An antibody Fv against a TIL domain-containing protein from Anopheles funestus

The target, a mosquito TIL domain-containing protein: MMNSSQMFLVITILTFTLASVFTEECGPNEQFLECGAKNELTCAVRNIPVDPNDCVAGCFCKPGFLREFEGGTCVTRKECPSLV

The starting Fv: VH: QVQLQQSDAELVKPGASVKISCKASGYIYPEDETHWAKQKPEQGLEWIGYIFAYDGETKYNEKFKGKATLTADKSSSTAYMQLNSLTSEDSAVYFCKRAHIDHWGQGTTLTVSS VL: DIQMTQSPASLSVSVGETVTITCRASENVGKSLAWYQQKQGKSPQLLVYAISKLVDGVPSRFSGSGSGTQYSLKINSLQSEDFGSYYCQHDYGDSSTFGGGTRLEIK

The site consists mostly of loops. One stretch of the target, from Leu41 to Pro52, sets Arg46 and Asn47 among nonpolar side chains and accessible backbone groups. Pro63 and Gly64, the helical Arg77 and the tail from Pro81 to Val84 supply much of the rest. Binder residues are labelled VH or VL and numbered sequentially along each chain, while unlabelled residues belong to the target. Every structure and change in binding described here is computed, and none is measured.

The first trial changes VH glutamate 33 to tyrosine and VH histidine 100 to tryptophan. The glutamate, in CDR-H1, forms salt bridges with Arg46 and Arg77. The histidine, in CDR-H3, lies against Leu41 and Val50 and hydrogen-bonds to the target backbone. The pair seems to hurt predicted binding severely, and the starting design stays. No reliable bound arrangement emerges. Lost charge pairing, added bulk or both could be responsible.

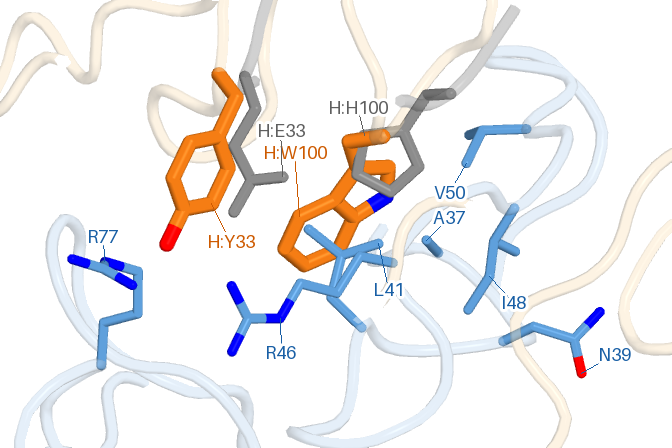
VH glutamate 33 to tyrosine and VH histidine 100 to tryptophan, with old side chains gray, new ones orange and target residues, including Leu41, Arg46, Val50 and Arg77, blue. In every panel, a dashed line is a polar contact in that particular model; only those that persist from model to model count as bonds in the text.

The second trial changes VH alanine 99 to lysine. This CDR-H3 alanine touches Leu41 and pairs its backbone with that of Ile48. The prediction is a large loss of affinity, and the edit is dropped. The Fv cannot be placed with confidence, but a long, positive side chain plausibly fits poorly so near Arg46.

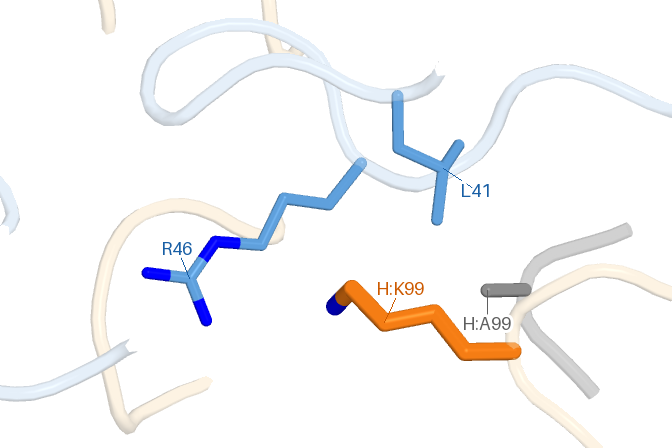
VH alanine 99 to lysine, with Leu41 and Arg46.

The third trial changes VH aspartate 102, which rests on Pro49, to leucine, and VL lysine 53, which forms a salt bridge with Glu70, to valine. The pair appears to compromise modelled binding and is set aside. The leucine still meets Pro49, whereas the valine finds no steady partner. The missing salt bridge is a likely cost, though neither edit is tested alone.

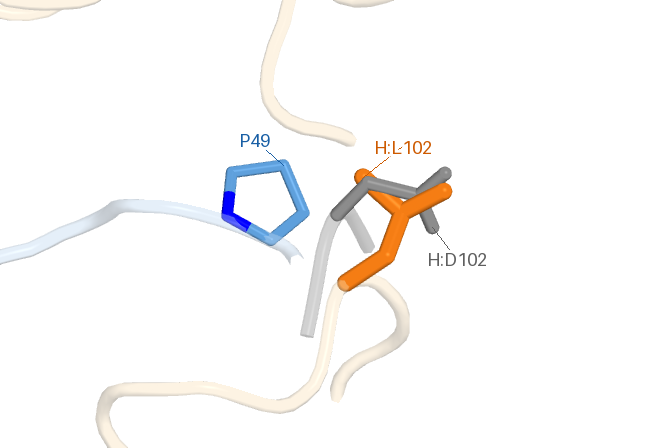
VH aspartate 102 to leucine, with Pro49.

The fourth trial changes VH tyrosine 54, whose ring in CDR-H2 covers Pro63 and Gly64, to phenylalanine. This seems not to matter for predicted binding, so tyrosine stays. Phenylalanine covers the same residues, suggesting that the ring suffices.

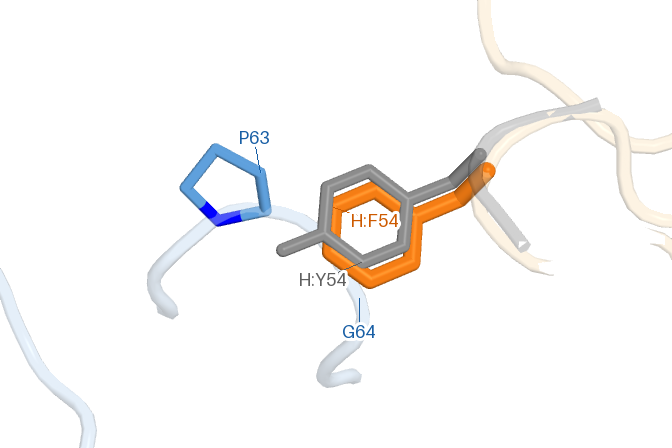
VH tyrosine 54 to phenylalanine, with Pro63 and Gly64.

The fifth trial changes VL glycine 93, a CDR-L3 residue that only grazes Cys43 and Arg46, to tyrosine. A gain in affinity is predicted, making this the best design so far. The tyrosine settles against Cys43, Ala44, Pro81 and Leu83, and its backbone hydrogen-bonds to that of Ala44. VH Lys59 also reaches Ser82 and Val84. The ring probably helps by covering a nonpolar patch where loop and tail meet.

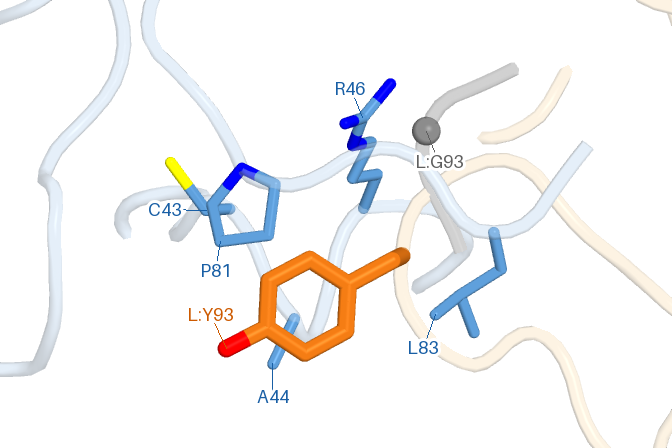
VL glycine 93 to tyrosine, with Cys43, Ala44, Arg46, Pro81 and Leu83.

The sixth trial changes VH phenylalanine 52, which contacts Gly64 and Arg77, to tyrosine, and VH histidine 100, beside Leu41 and Val50, to threonine. Together they appear to boost computed binding, and both join VL Tyr93 in the best design so far. The new tyrosine leaves Gly64 but adds a hydrogen bond to Arg77. Threonine loses the bond to Ile48 while keeping the nonpolar contacts and the backbone pairing with Val50. VH Tyr29 and VH Glu31 also gain contacts. A polar partner for arginine and a more compact CDR-H3 may both contribute, but their shares cannot be separated.

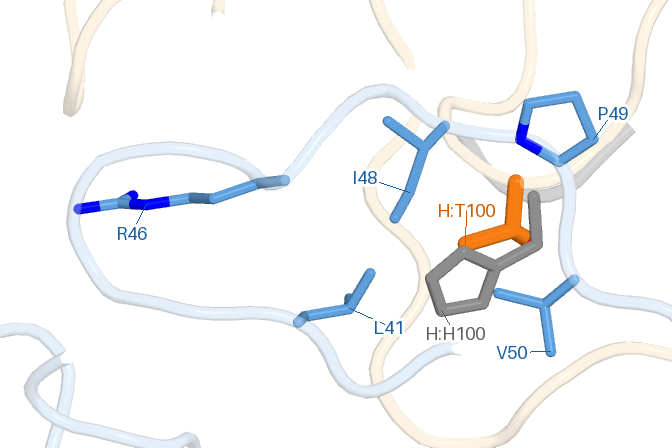
VH histidine 100 to threonine, with Leu41, Ile48, Pro49 and Val50.

The seventh trial again changes VH tyrosine 54 to phenylalanine, now that the tyrosine also hydrogen-bonds to the Pro63 backbone. Predicted binding seems indifferent, and the edit is not kept. The ring remains on Pro63 and Gly64, so the lost bond is probably worth little.

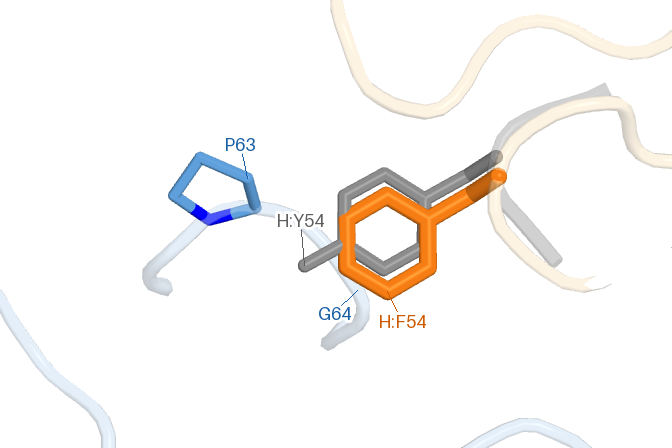
VH tyrosine 54 to phenylalanine, beside Pro63 and Gly64.

The eighth trial changes VL serine 95, which touches Leu83 from CDR-L3, to threonine. Little change in affinity is expected, and serine stays. Threonine touches the same leucine, its extra methyl group apparently finding nothing new.

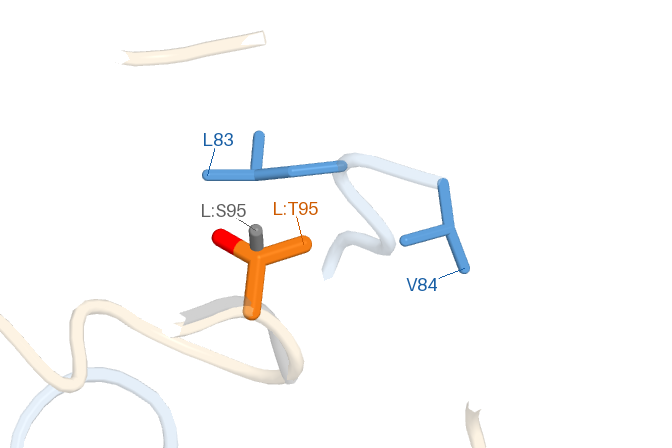
VL serine 95 to threonine, with Leu83 and Val84.

The ninth trial changes VH tyrosine 52, a partner of Arg77, to glutamine, and VL tyrosine 93, on the patch around Ala44 and Pro81, to serine. The pair appears to compromise modelled binding badly, and both tyrosines stay. The Fv shifts on the target, glutamine makes no lasting contact, and serine trades the patch for backbone-mediated hydrogen bonds with Arg46 and Arg77. Small or flexible polar residues presumably cannot replace the surface the rings bury.

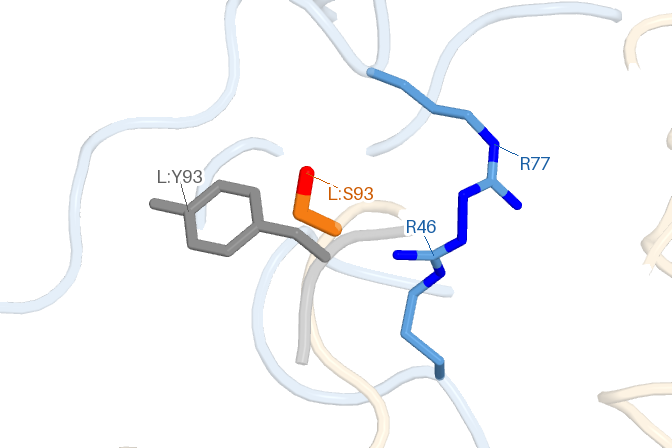
VL tyrosine 93 to serine, with Arg46 and Arg77, the old binder laid onto the new pose.

The tenth trial changes VL aspartate 91, which hydrogen-bonds to Asn47, to glutamine. This seems to leave predicted binding about level, and aspartate stays. Glutamine touches Asn47 without the bond, and CDR-H3 loses bonds to Asn47 and Ile48. New contacts, including a salt bridge from VL Lys31 to Glu70, may compensate.

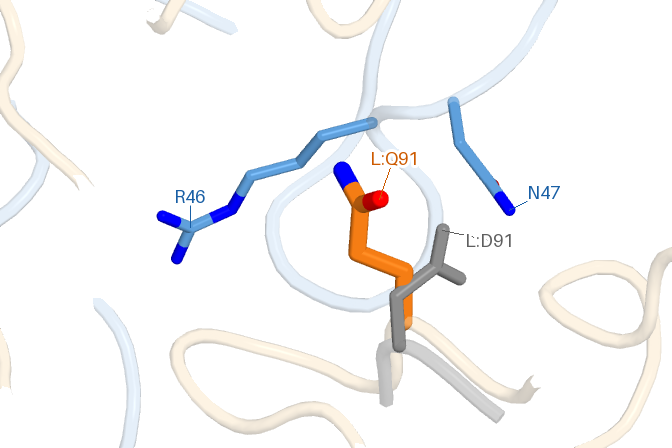
VL aspartate 91 to glutamine, with Arg46 and Asn47.

The eleventh trial combines VH tyrosine 54 to phenylalanine with VL aspartate 91 to glutamine, at residues hydrogen-bonded to Pro63 and Asn47 respectively. Computed affinity is about the same, and neither is kept. Both replacements lose the bond but stay against their partners, in keeping with their neutrality when tried singly.

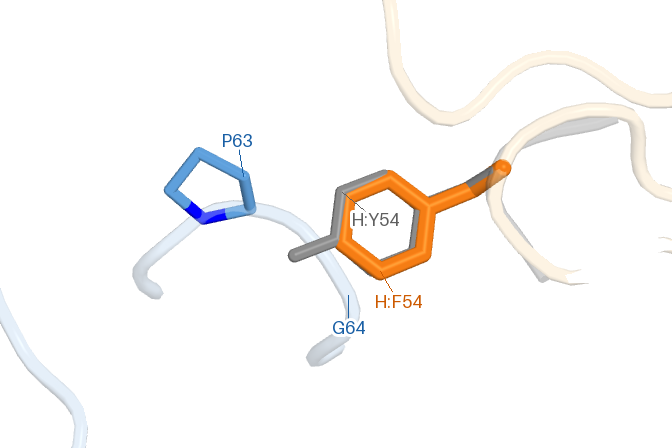
VH tyrosine 54 to phenylalanine, shown with Pro63 and Gly64.

The twelfth trial changes VH alanine 99, now against Asn47 and still paired with Ile48, to aspartate, and VL tyrosine 93, on the nonpolar patch, to glycine. The pair appears to weaken predicted binding and is dropped. Aspartate keeps the alanine's contacts and adds Arg46. Glycine gives up the patch, though its backbone bonds to Arg46 and Ser82. The missing ring could explain the loss, leaving the aspartate's effect uncertain.

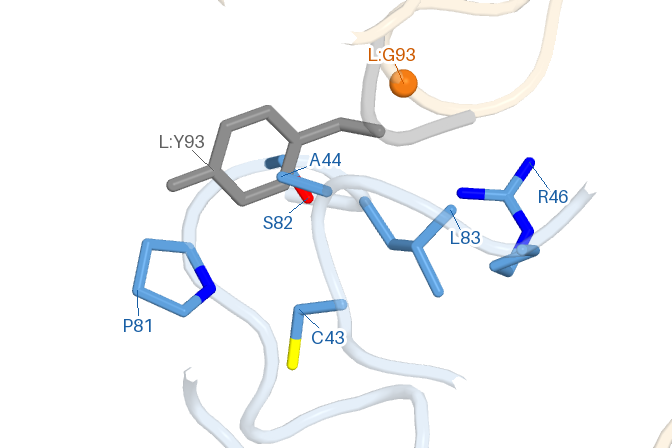
VL tyrosine 93 to glycine, with Cys43, Ala44, Arg46, Pro81, Ser82 and Leu83.

The thirteenth trial changes VH tyrosine 54, on Pro63 and Gly64, to phenylalanine, and VL serine 95, on Leu83, to threonine. The combination seems not to matter for modelled binding and is not adopted. Each replacement keeps the same neighbours, which probably explains why so little changes.

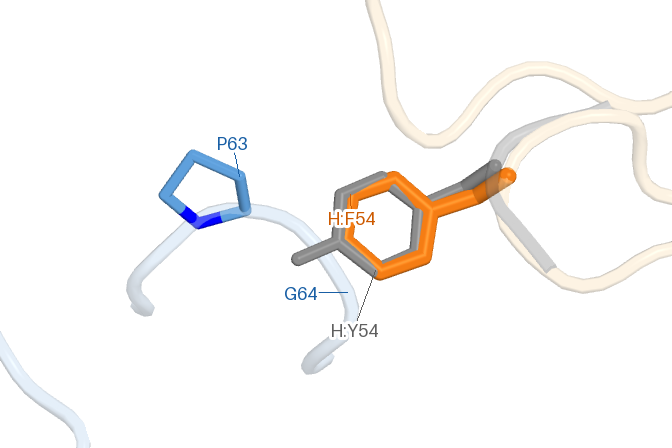
VH tyrosine 54 to phenylalanine, next to Pro63 and Gly64.

The fourteenth trial changes only VL tyrosine 93, which contacts Cys43, Ala44, Pro81 and Leu83, to glycine. A loss of affinity is predicted, and tyrosine stays. Glycine merely brushes Cys43 and Arg46, and the Fv shifts. This supports the value of the ring and suggests that the twelfth trial's loss need not come from its aspartate.

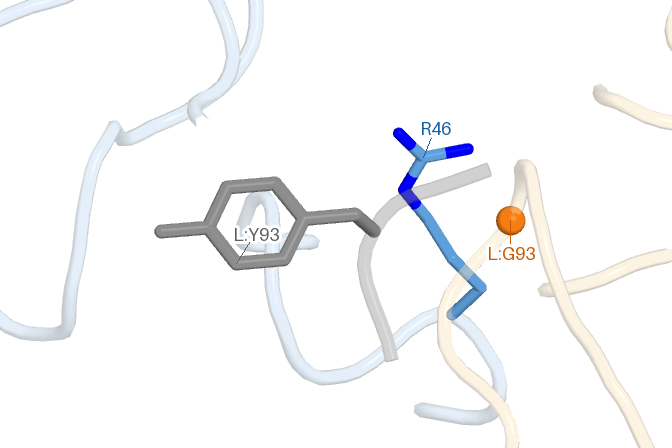
VL tyrosine 93 to glycine, with Arg46, the old binder laid onto the new pose.

The fifteenth trial changes VH glutamate 31 to aspartate. This CDR-H1 glutamate touches Pro63 and Gly64 and forms a salt bridge with Arg77. The edit appears neutral for computed binding and is not kept. The shorter aspartate retains Pro63 and a bond to the Gly64 backbone but loses Arg77, perhaps at little cost because that arginine has other partners.

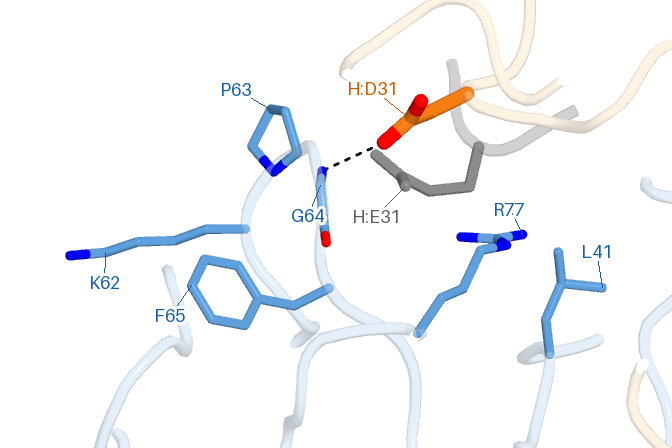
VH glutamate 31 to aspartate, with Leu41, Pro63, Gly64 and Arg77.

The best design overall comes from the sixth trial and carries VL glycine 93 to tyrosine, VH phenylalanine 52 to tyrosine and VH histidine 100 to threonine. It is predicted to bind far better than the start, with a confidently modelled interface.

Its sequence: VH: QVQLQQSDAELVKPGASVKISCKASGYIYPEDETHWAKQKPEQGLEWIGYIYAYDGETKYNEKFKGKATLTADKSSSTAYMQLNSLTSEDSAVYFCKRATIDHWGQGTTLTVSS VL: DIQMTQSPASLSVSVGETVTITCRASENVGKSLAWYQQKQGKSPQLLVYAISKLVDGVPSRFSGSGSGTQYSLKINSLQSEDFGSYYCQHDYYDSSTFGGGTRLEIK

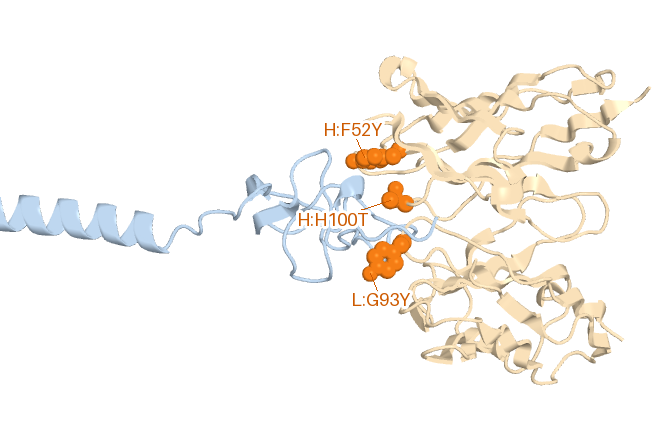
The whole final complex, with the target pale blue, the binder pale orange and side chains that differ from the start as orange spheres.

Against this target, the predictions most clearly favor a large aromatic side chain at VL 93, covering Cys43, Ala44, Pro81 and Leu83. They also favor, as a pair, tyrosine at VH 52 against Arg77 and compact threonine at VH 100 against Leu41 and Val50. The best design retains VH Glu33 as a counter-charge to Arg46 and Arg77, and a small VH Ala99 where CDR-H3 pairs with the target backbone. Conservative edits at VH 31, VH 54, VL 91 and VL 95 are tolerated without predicted gain.

The predictions argue against lysine at VH 99 and against removing the ring at VL 93. Less certainly, because these edits come only in pairs, they discourage bulky aromatics at VH 33 and VH 100, glutamine at VH 52, and nonpolar replacements for VH Asp102 and VL Lys53.